# Substitutions in a minibinder for a ubiquitin-like domain

The target is a ubiquitin-like domain-containing protein from Solanales.

Target sequence: MAGEKKLRIKVESPTSEFRAEVNGSGKVMDLIKIIKRAWGSEYMTLHTDSTEMKSDQPLSAYNLRDGSVVKVRVFADAP

Starting binder sequence: MSEEEYRRIMSPRMVRWMERLLRRFGVRLADAEVEELDEAPPEFRARPGARYLRVRSRDYTFDFQILYRGGRPVRARAAIERNERRQ

Predicted complex (target, then binder):
């Protein structure tokens, strides 16, 4: 019954800021997918308060609220 | 750090890749500060024998981890972060 609550997250990447909406009952992977659509297929890690958010964990594990900031660290591999 | 020095750390292919990556962020390698780091920066797990380069521009910092096999560079990974704004 709680799966419809949306969180509005401020996403800070190296080149841009935007707001993303994600189900609060979802996983970190759901947010990663939204960000990857905006950024392409780069490797990335997400962080809140300097803590890495693991992709397989629920978003609720990280005390996110409307307006919470998630920072993106981008990685690239040489071919 | 000179071009000769970082070309001893990275293969020619890796240097070309680094230049392409920098251009995606509007950075020319010739205009950036390049230094070798003595320790792994926080975004990388330290690896024995790895070398690390930091490329700093006005707006971005790129940290590179280069792995070696048989004395030859075989893998490179970059981490990219935006520099903090000055107040």
């Amino acid at each position: 019954m709680a799966g419809e609550k949306k969180l509005r997250i401020k996403v800070e990447s190296p080149t841009s800021e935007f707001r993303a909406e994600v189900n609060g009952s979802g996983k970190v992977m759901d947010l990663i997918k939204i960000i990857k659509r905006a950024w392409g297929s780069e490797y990335m890690t997400l962080h809140t308060d300097s803590t890495e958010m693991k992709s397989d964990q629920p978003l609720s594990a990280y005390n996110l609220r409307d307006g919470s900031v998630v920072k993106v660290r981008v990685f690239a591999d040489a071919p | 750090m000179s071009e000769e020095e970082y070309r001893r750390i990275m293969s020619p292919r890796m240097v070309r890749w680094m230049e392409r990556l920098l251009r995606r962020f509007g950075v020319r390698l010739a205009d950036a500060e390049v230094e070798e780091l003595d320790e792994a920066p926080p975004e990388f797990r330290a690896r024995p024998g790895a070398r690390y380069l930091r490329v700093r521009s006005r707006d971005y910092t790129f940290d590179f981890q280069i792995l070696y096999r048989g004395g030859r560079p075989v893998r490179a990974r970059a981490a990219i972060e935006r520099n903090e704004r000055r107040q």

All structures and binding outcomes here are computed; nothing has been measured in the laboratory, so whether any of these designs really binds is unknown.

## Ala78 to Val

This substitution, in strand 4 of the binder, is predicted to be tolerated, with binding about level with the starting design. Ala78 pairs with the target's Ala76 through backbone hydrogen bonding. Val78 keeps that pairing and adds side-chain packing against the same target residue. The extra nonpolar contact is small, which may be why it brings no clear gain. The starting design remains the running best.

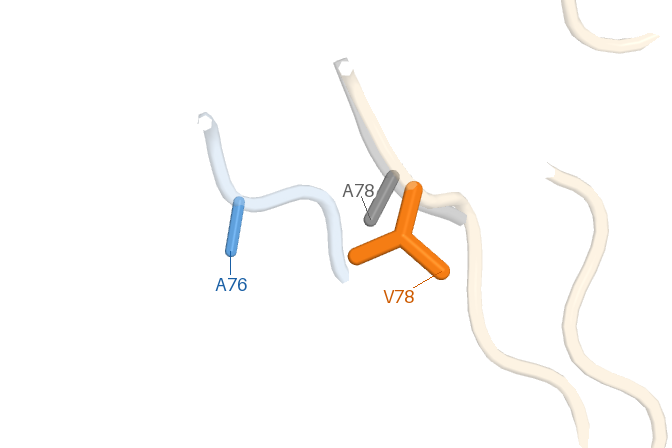
Close-up of Ala78 to Val, with the old side chain in gray, the new one in orange and the target's Ala76 in blue. Dashes in these pictures mark polar contacts in a single prediction; the text follows the consensus of the predictions, so the two can differ.

## Trp17 to Ile

Predicted binding is weaker with this substitution in helix 2 of the binder. Trp17 lies across the end of the target chain, packing against the target's Ala76, Asp77, Ala78 and Pro79. For Ile17 the model gives no dependable placement, so there are no new contacts to compare. A likely reason for the loss is size: Ile is much smaller than Trp and has less surface to spread over four residues. Trp17 stays.

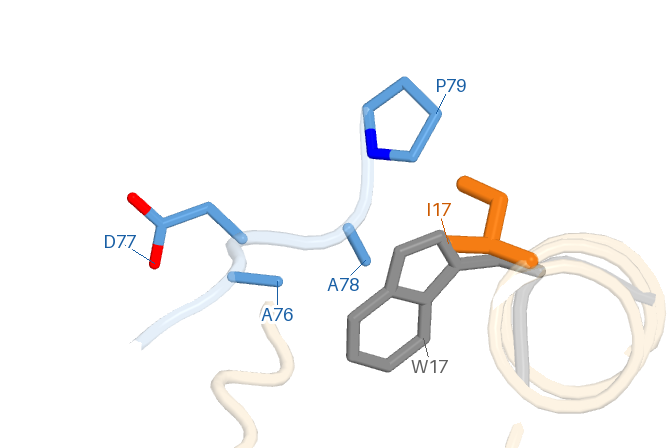
Close-up of Trp17 to Ile, laid onto the earlier design's pose, with the target's Ala76, Asp77, Ala78 and Pro79.

## Arg77 to Tyr

This candidate is predicted to bind worse than the running best. Arg77, in strand 4 of the binder, does two jobs: it packs against the target's Phe75 and forms a salt bridge with the target's Asp77. The model does not place Tyr77 reliably, so its own contacts cannot be read. Tyr could still offer a ring to Phe75, but it has no positive charge for Asp77, and that probably counts against it. Arg77 is kept.

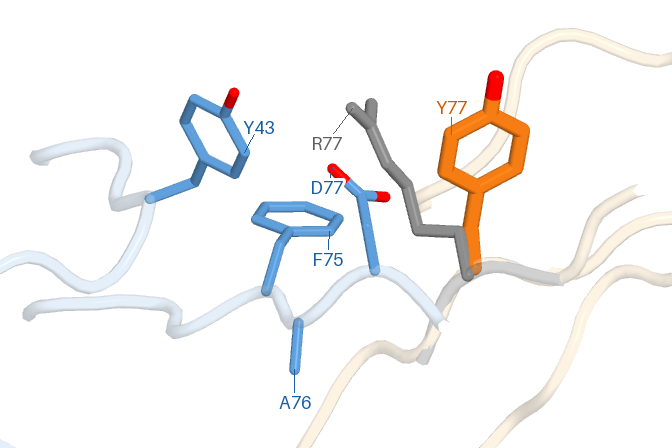
Close-up of Arg77 to Tyr, laid onto the earlier design's pose, with the target's Tyr43, Phe75, Ala76 and Asp77.

## Glu43 to Ala

Here the substitution is predicted to be advantageous, and the candidate becomes the running best. Glu43 sits in a binder loop and packs against the target's Arg73 and Phe75. Ala43 touches the same two residues, while elsewhere the binder's Arg82 loses its packing against the target's Pro14. These contacts alone do not account for the improvement. One possibility is that a small, uncharged side chain sits more comfortably beside Phe75. Ala43 is carried forward.

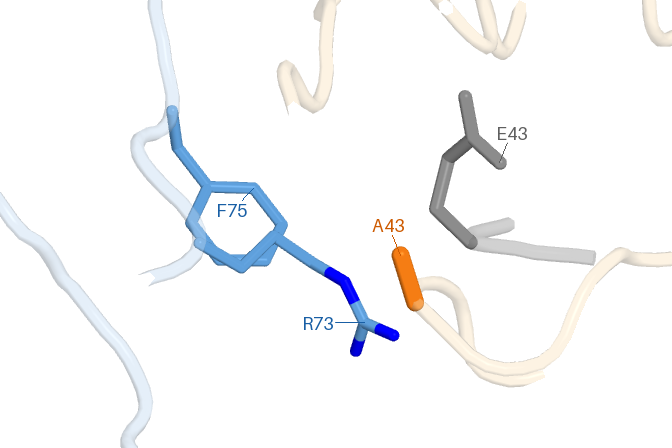
Close-up of Glu43 to Ala, with the target's Arg73 and Phe75.

## Glu81 to Asp

Made on the design carrying Ala43, this substitution is predicted to be harmless, leaving binding about the same. Glu81, in strand 4 of the binder, forms a salt bridge with the target's Arg73, and the shorter Asp81 forms it too. Around it, the binder's Arg82 regains packing against the target's Pro14 as the binder's Phe25 loses its own contact there. Since both side chains carry a negative charge, the similar result is unsurprising. The running best keeps Glu81.

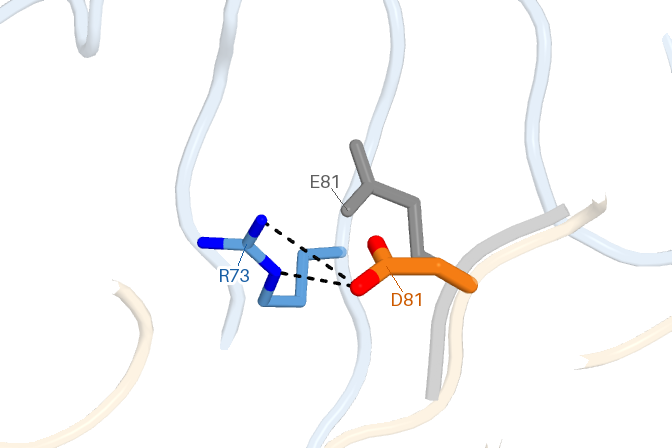
Close-up of Glu81 to Asp, with the target's Arg73.

## Phe25 to Leu

Predicted binding hardly changes with this substitution in helix 2 of the binder. Phe25 packs against the target's Pro14 and Thr15. Leu25 gives up Pro14 and keeps only a slight contact with Thr15. That so much packing can go at so little cost suggests that this spot contributes modestly to predicted binding. Phe25 remains in the running best.

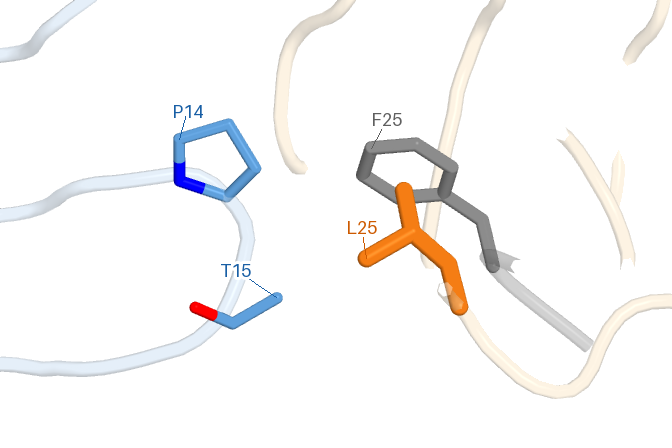
Close-up of Phe25 to Leu, with the target's Pro14 and Thr15.

## Ala43 to Phe

This candidate is predicted to bind more weakly. It revisits the binder loop position where Ala43 rests against the target's Arg73 and Phe75. An aromatic ring might seem a natural partner for Phe75, yet the model finds no dependable placement for Phe43. The ring may simply be too large for a space that Ala fills. Ala43 stays in place.

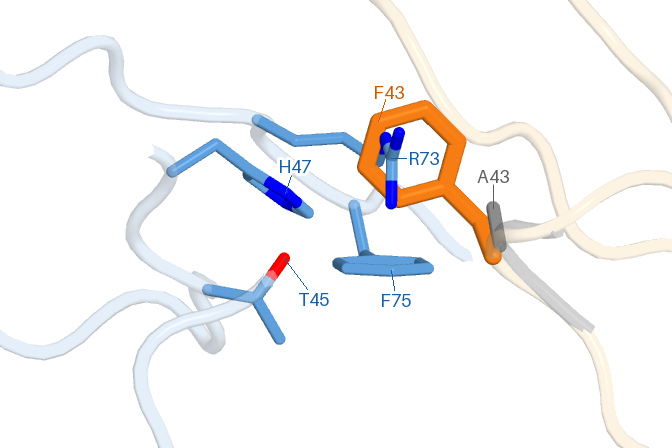
Close-up of Ala43 to Phe, laid onto the earlier design's pose, with the target's Thr45, His47, Arg73 and Phe75.

## Arg77 to Leu

Swapping Arg77 for Leu is predicted to be damaging. In the running best, Arg77 packs against the target's Phe75 and forms a salt bridge with the target's Asp77. Leu77 still packs against Asp77 but loses both the salt bridge and the contact with Phe75. The binder's Trp17 gains a side-chain hydrogen bond to the backbone of Asp77, evidently not enough to compensate. Leu and Tyr differ in shape but both lack a positive charge, which fits the weaker prediction for each. Arg77 is retained.

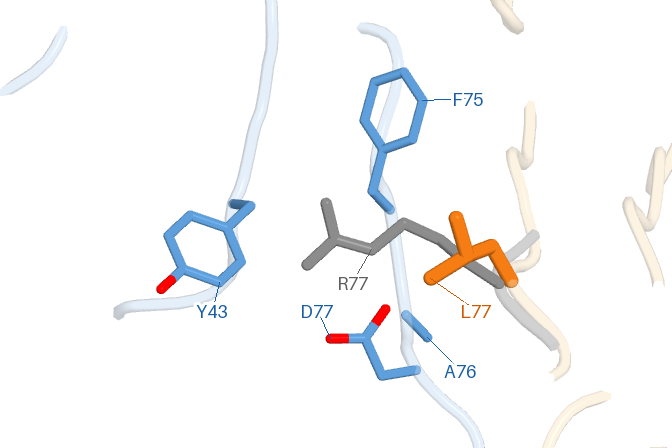
Close-up of Arg77 to Leu, with the target's Tyr43, Phe75, Ala76 and Asp77.

## Ile80 to Phe

With Phe at this strand 4 position of the binder, predicted binding is weaker. Ile80 packs against the target's Pro14, and its backbone hydrogen-bonds with that of the target's Val74. Phe80 keeps the backbone pairing and packs against Val74, but its contact with Pro14 disappears. The binder's Leu21 also loses its packing against the target's Ala76. Phe is nonpolar like Ile, so its greater bulk is the more likely problem. Ile80 stays.

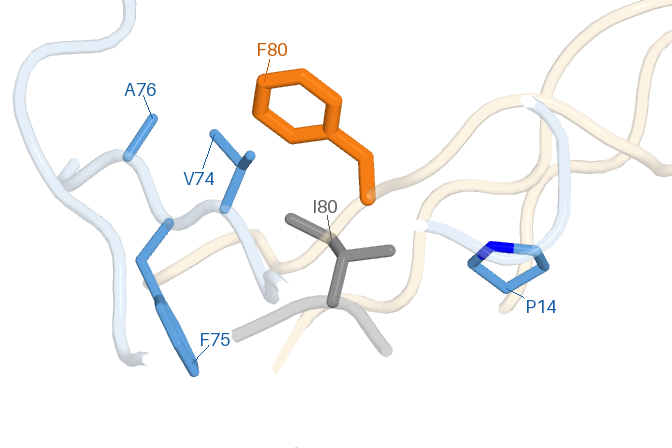
Close-up of Ile80 to Phe, with the target's Pro14, Val74, Phe75 and Ala76.

## Tyr60 to Asn

This candidate is predicted to bind far more tightly and becomes the running best. Tyr60, in strand 3 of the binder, packs against the target's Pro14 and makes a side-chain hydrogen bond to its backbone. Asn60 gives up the packing but keeps the hydrogen bond. Elsewhere, the side chain of the binder's Arg13 gains a hydrogen bond to the backbone of the target's Pro79, and the backbone of the binder's Arg82 gains one to the target's Lys71. Asn may suit the site because it is smaller yet still polar enough to hydrogen-bond, though the contacts do not fully explain so large a gain. Asn60 joins Ala43 in the running best.

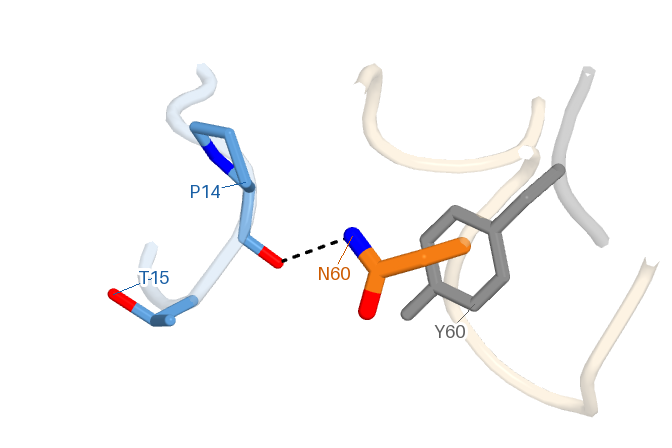
Close-up of Tyr60 to Asn, with the target's Pro14 and Thr15.

## Phe44 to His

The substitution is predicted to be tolerated, with no real change in binding. Phe44, in a binder loop, packs against the target's Phe75. His44 makes no lasting contact with the target, and the neighboring Ala43 loses its packing against Phe75 as well. The contact made by Phe44 therefore seems to matter little to the prediction. The running best keeps Phe44.

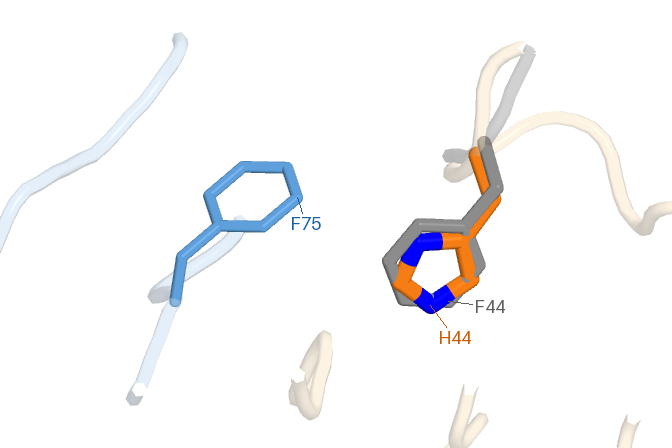
Close-up of Phe44 to His, with the target's Phe75.

## Ala43 to Val

A modest increase in size at this binder loop position is predicted to be harmful. Val43 packs against the target's Arg73 and Phe75, just as Ala43 does, while the binder's Phe44 loses its contact with Phe75. That second loss is a poor explanation, because His44 gave up the same contact at no clear cost. Val is nonpolar like Ala, so its added bulk is the simpler suspect. Ala43 is kept.

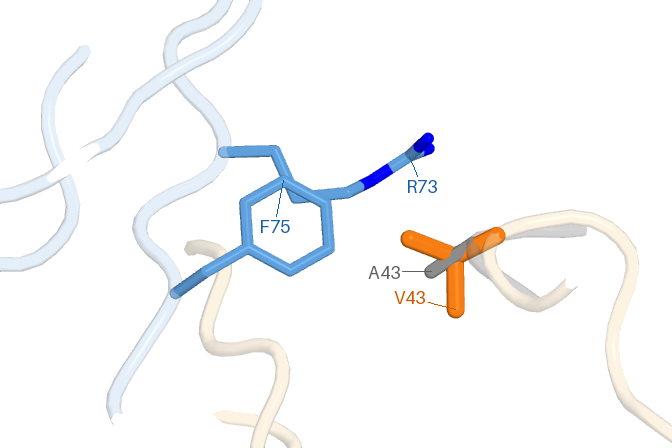
Close-up of Ala43 to Val, with the target's Arg73 and Phe75.

## Glu81 to Asp, with Asn60 in place

On the design carrying both Ala43 and Asn60, this substitution is predicted to be helpful, and the candidate becomes the running best. As before, Asp81 keeps the salt bridge and the packing that Glu81 makes with the target's Arg73. The changes lie next door in strand 4: the binder's Ile80 gains packing against the target's Val74, and the side chain of Arg82 gains a hydrogen bond to the backbone of the target's Ser16, while Arg82's backbone hydrogen bond to Lys71 is lost. The same substitution made little difference when Tyr60 was present, so its benefit appears to depend on the surrounding design. Asp81 is carried forward.

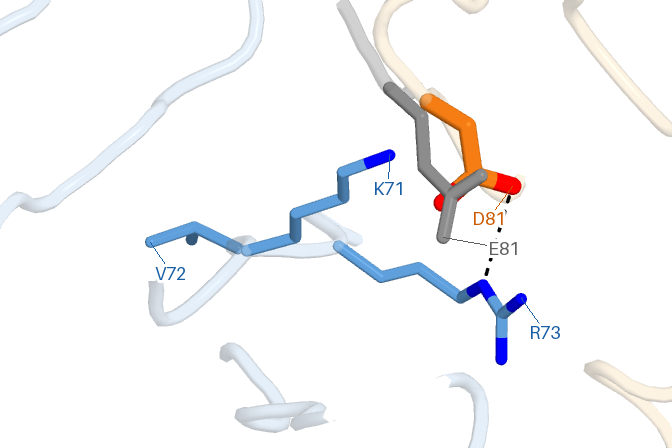
Close-up of Glu81 to Asp in the design carrying Asn60, with the target's Lys71, Val72 and Arg73.

## Ala43 to His

This candidate is predicted to bind worse. His43 still packs against the target's Arg73 but no longer against Phe75, and the binder's Arg77 loses its packing against the target's Asp77. Like Val and Phe, His is larger than Ala, so limited room remains a reasonable explanation. Ala43 holds its place.

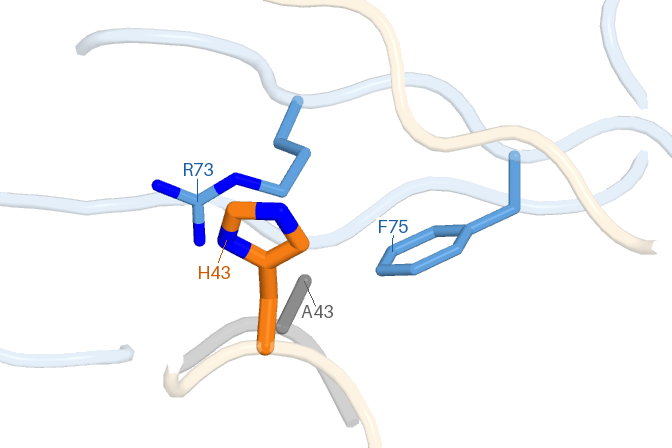
Close-up of Ala43 to His, with the target's Arg73 and Phe75.

## Ile80 to Thr

Predicted binding is far weaker with Thr at this position. In the running best, Ile80 packs against the target's Pro14 and Val74 and pairs with Val74 through its backbone. The model gives no trustworthy placement for Thr80. Thr is more polar than Ile, a likely disadvantage beside two nonpolar residues. Ile80 remains.

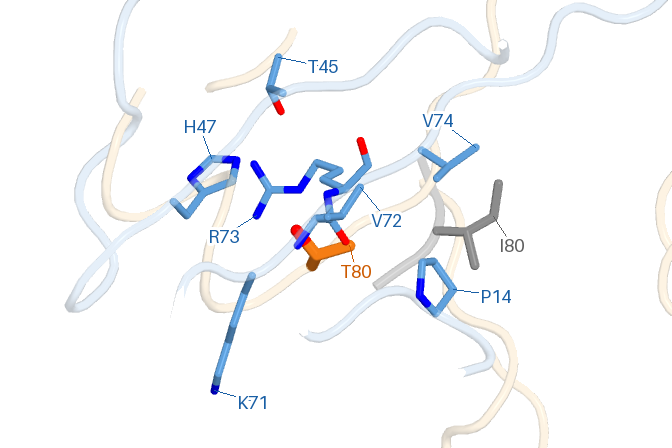
Close-up of Ile80 to Thr, laid onto the earlier design's pose, with the target's Pro14, Thr45, His47, Lys71, Val72, Arg73 and Val74.

## Arg82 to Ala

This substitution, also in strand 4 of the binder, is predicted to be severely damaging. The side chain of Arg82 hydrogen-bonds to the backbone of the target's Ser13 and Ser16 and forms a salt bridge with the target's Glu17. Ala82 has no dependable modelled placement, and its side chain can make neither kind of interaction. Losing them probably explains much of the drop. Arg82 stays.

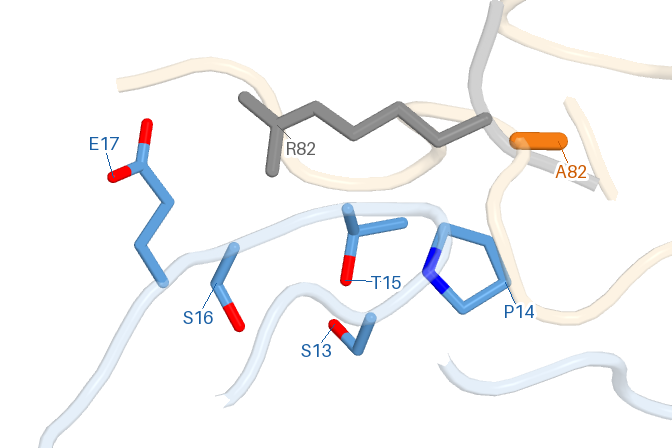
Close-up of Arg82 to Ala, laid onto the earlier design's pose, with the target's Ser13, Pro14, Thr15, Ser16 and Glu17.

## Trp17 to Met

The candidate is predicted to bind much more weakly than the running best. Trp17 packs against the target's Ala76, Asp77, Ala78 and Pro79, whereas Met17 reaches only Ala78. Met is nonpolar but lacks the broad aromatic surface of Trp, as Ile does, and both are predicted to do worse. Trp17 is kept.

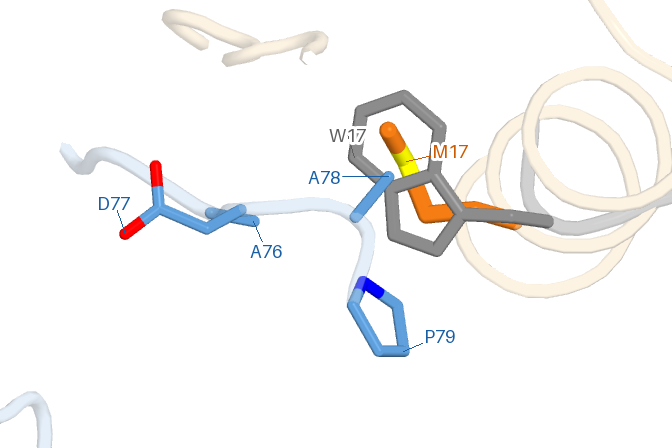
Close-up of Trp17 to Met, with the target's Ala76, Asp77, Ala78 and Pro79.

## The best design

The overall best is the design carrying Ala43, Asn60 and Asp81, and its predicted binding is far stronger than that of the starting design.

Final binder sequence: MSEEEYRRIMSPRMVRWMERLLRRFGVRLADAEVEELDEAPPAFRARPGARYLRVRSRDNTFDFQILYRGGRPVRARAAIDRNERRQ

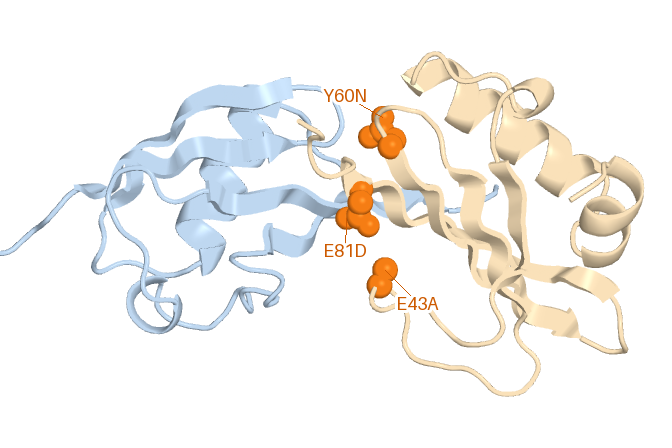
The whole final complex, with the target in pale blue, the binder in pale orange and the side chains that differ from the start as orange spheres.

## What this target wants from a binder

The predictions favor a broad aromatic side chain at binder position 17, where Trp covers the target's Ala76 to Pro79; the smaller Ile and Met both fall short. Position 77 favors Arg, which can pair with the target's Asp77 while packing against Phe75. Position 82 also favors Arg, for its reach to the target's Ser13, Ser16 and Glu17, although only Ala was tried in its place.

Position 80 favors a nonpolar side chain of moderate size beside the target's Pro14 and Val74: Phe is predicted to be worse, and Thr much worse. Position 43 favors something very small, since Ala is predicted to beat Glu, Val, His and Phe. At position 60, Asn is strongly preferred to Tyr, the only alternative tested.

Position 81 calls for a negative charge facing the target's Arg73. Asp is predicted to be better than Glu only once Asn60 is present, so that preference is conditional. Positions 25, 44 and 78 look more forgiving, each tolerating the single change tried.

The predictions therefore advise against adding bulk at position 43, removing the positive charge at 77 or 82, or shrinking Trp17.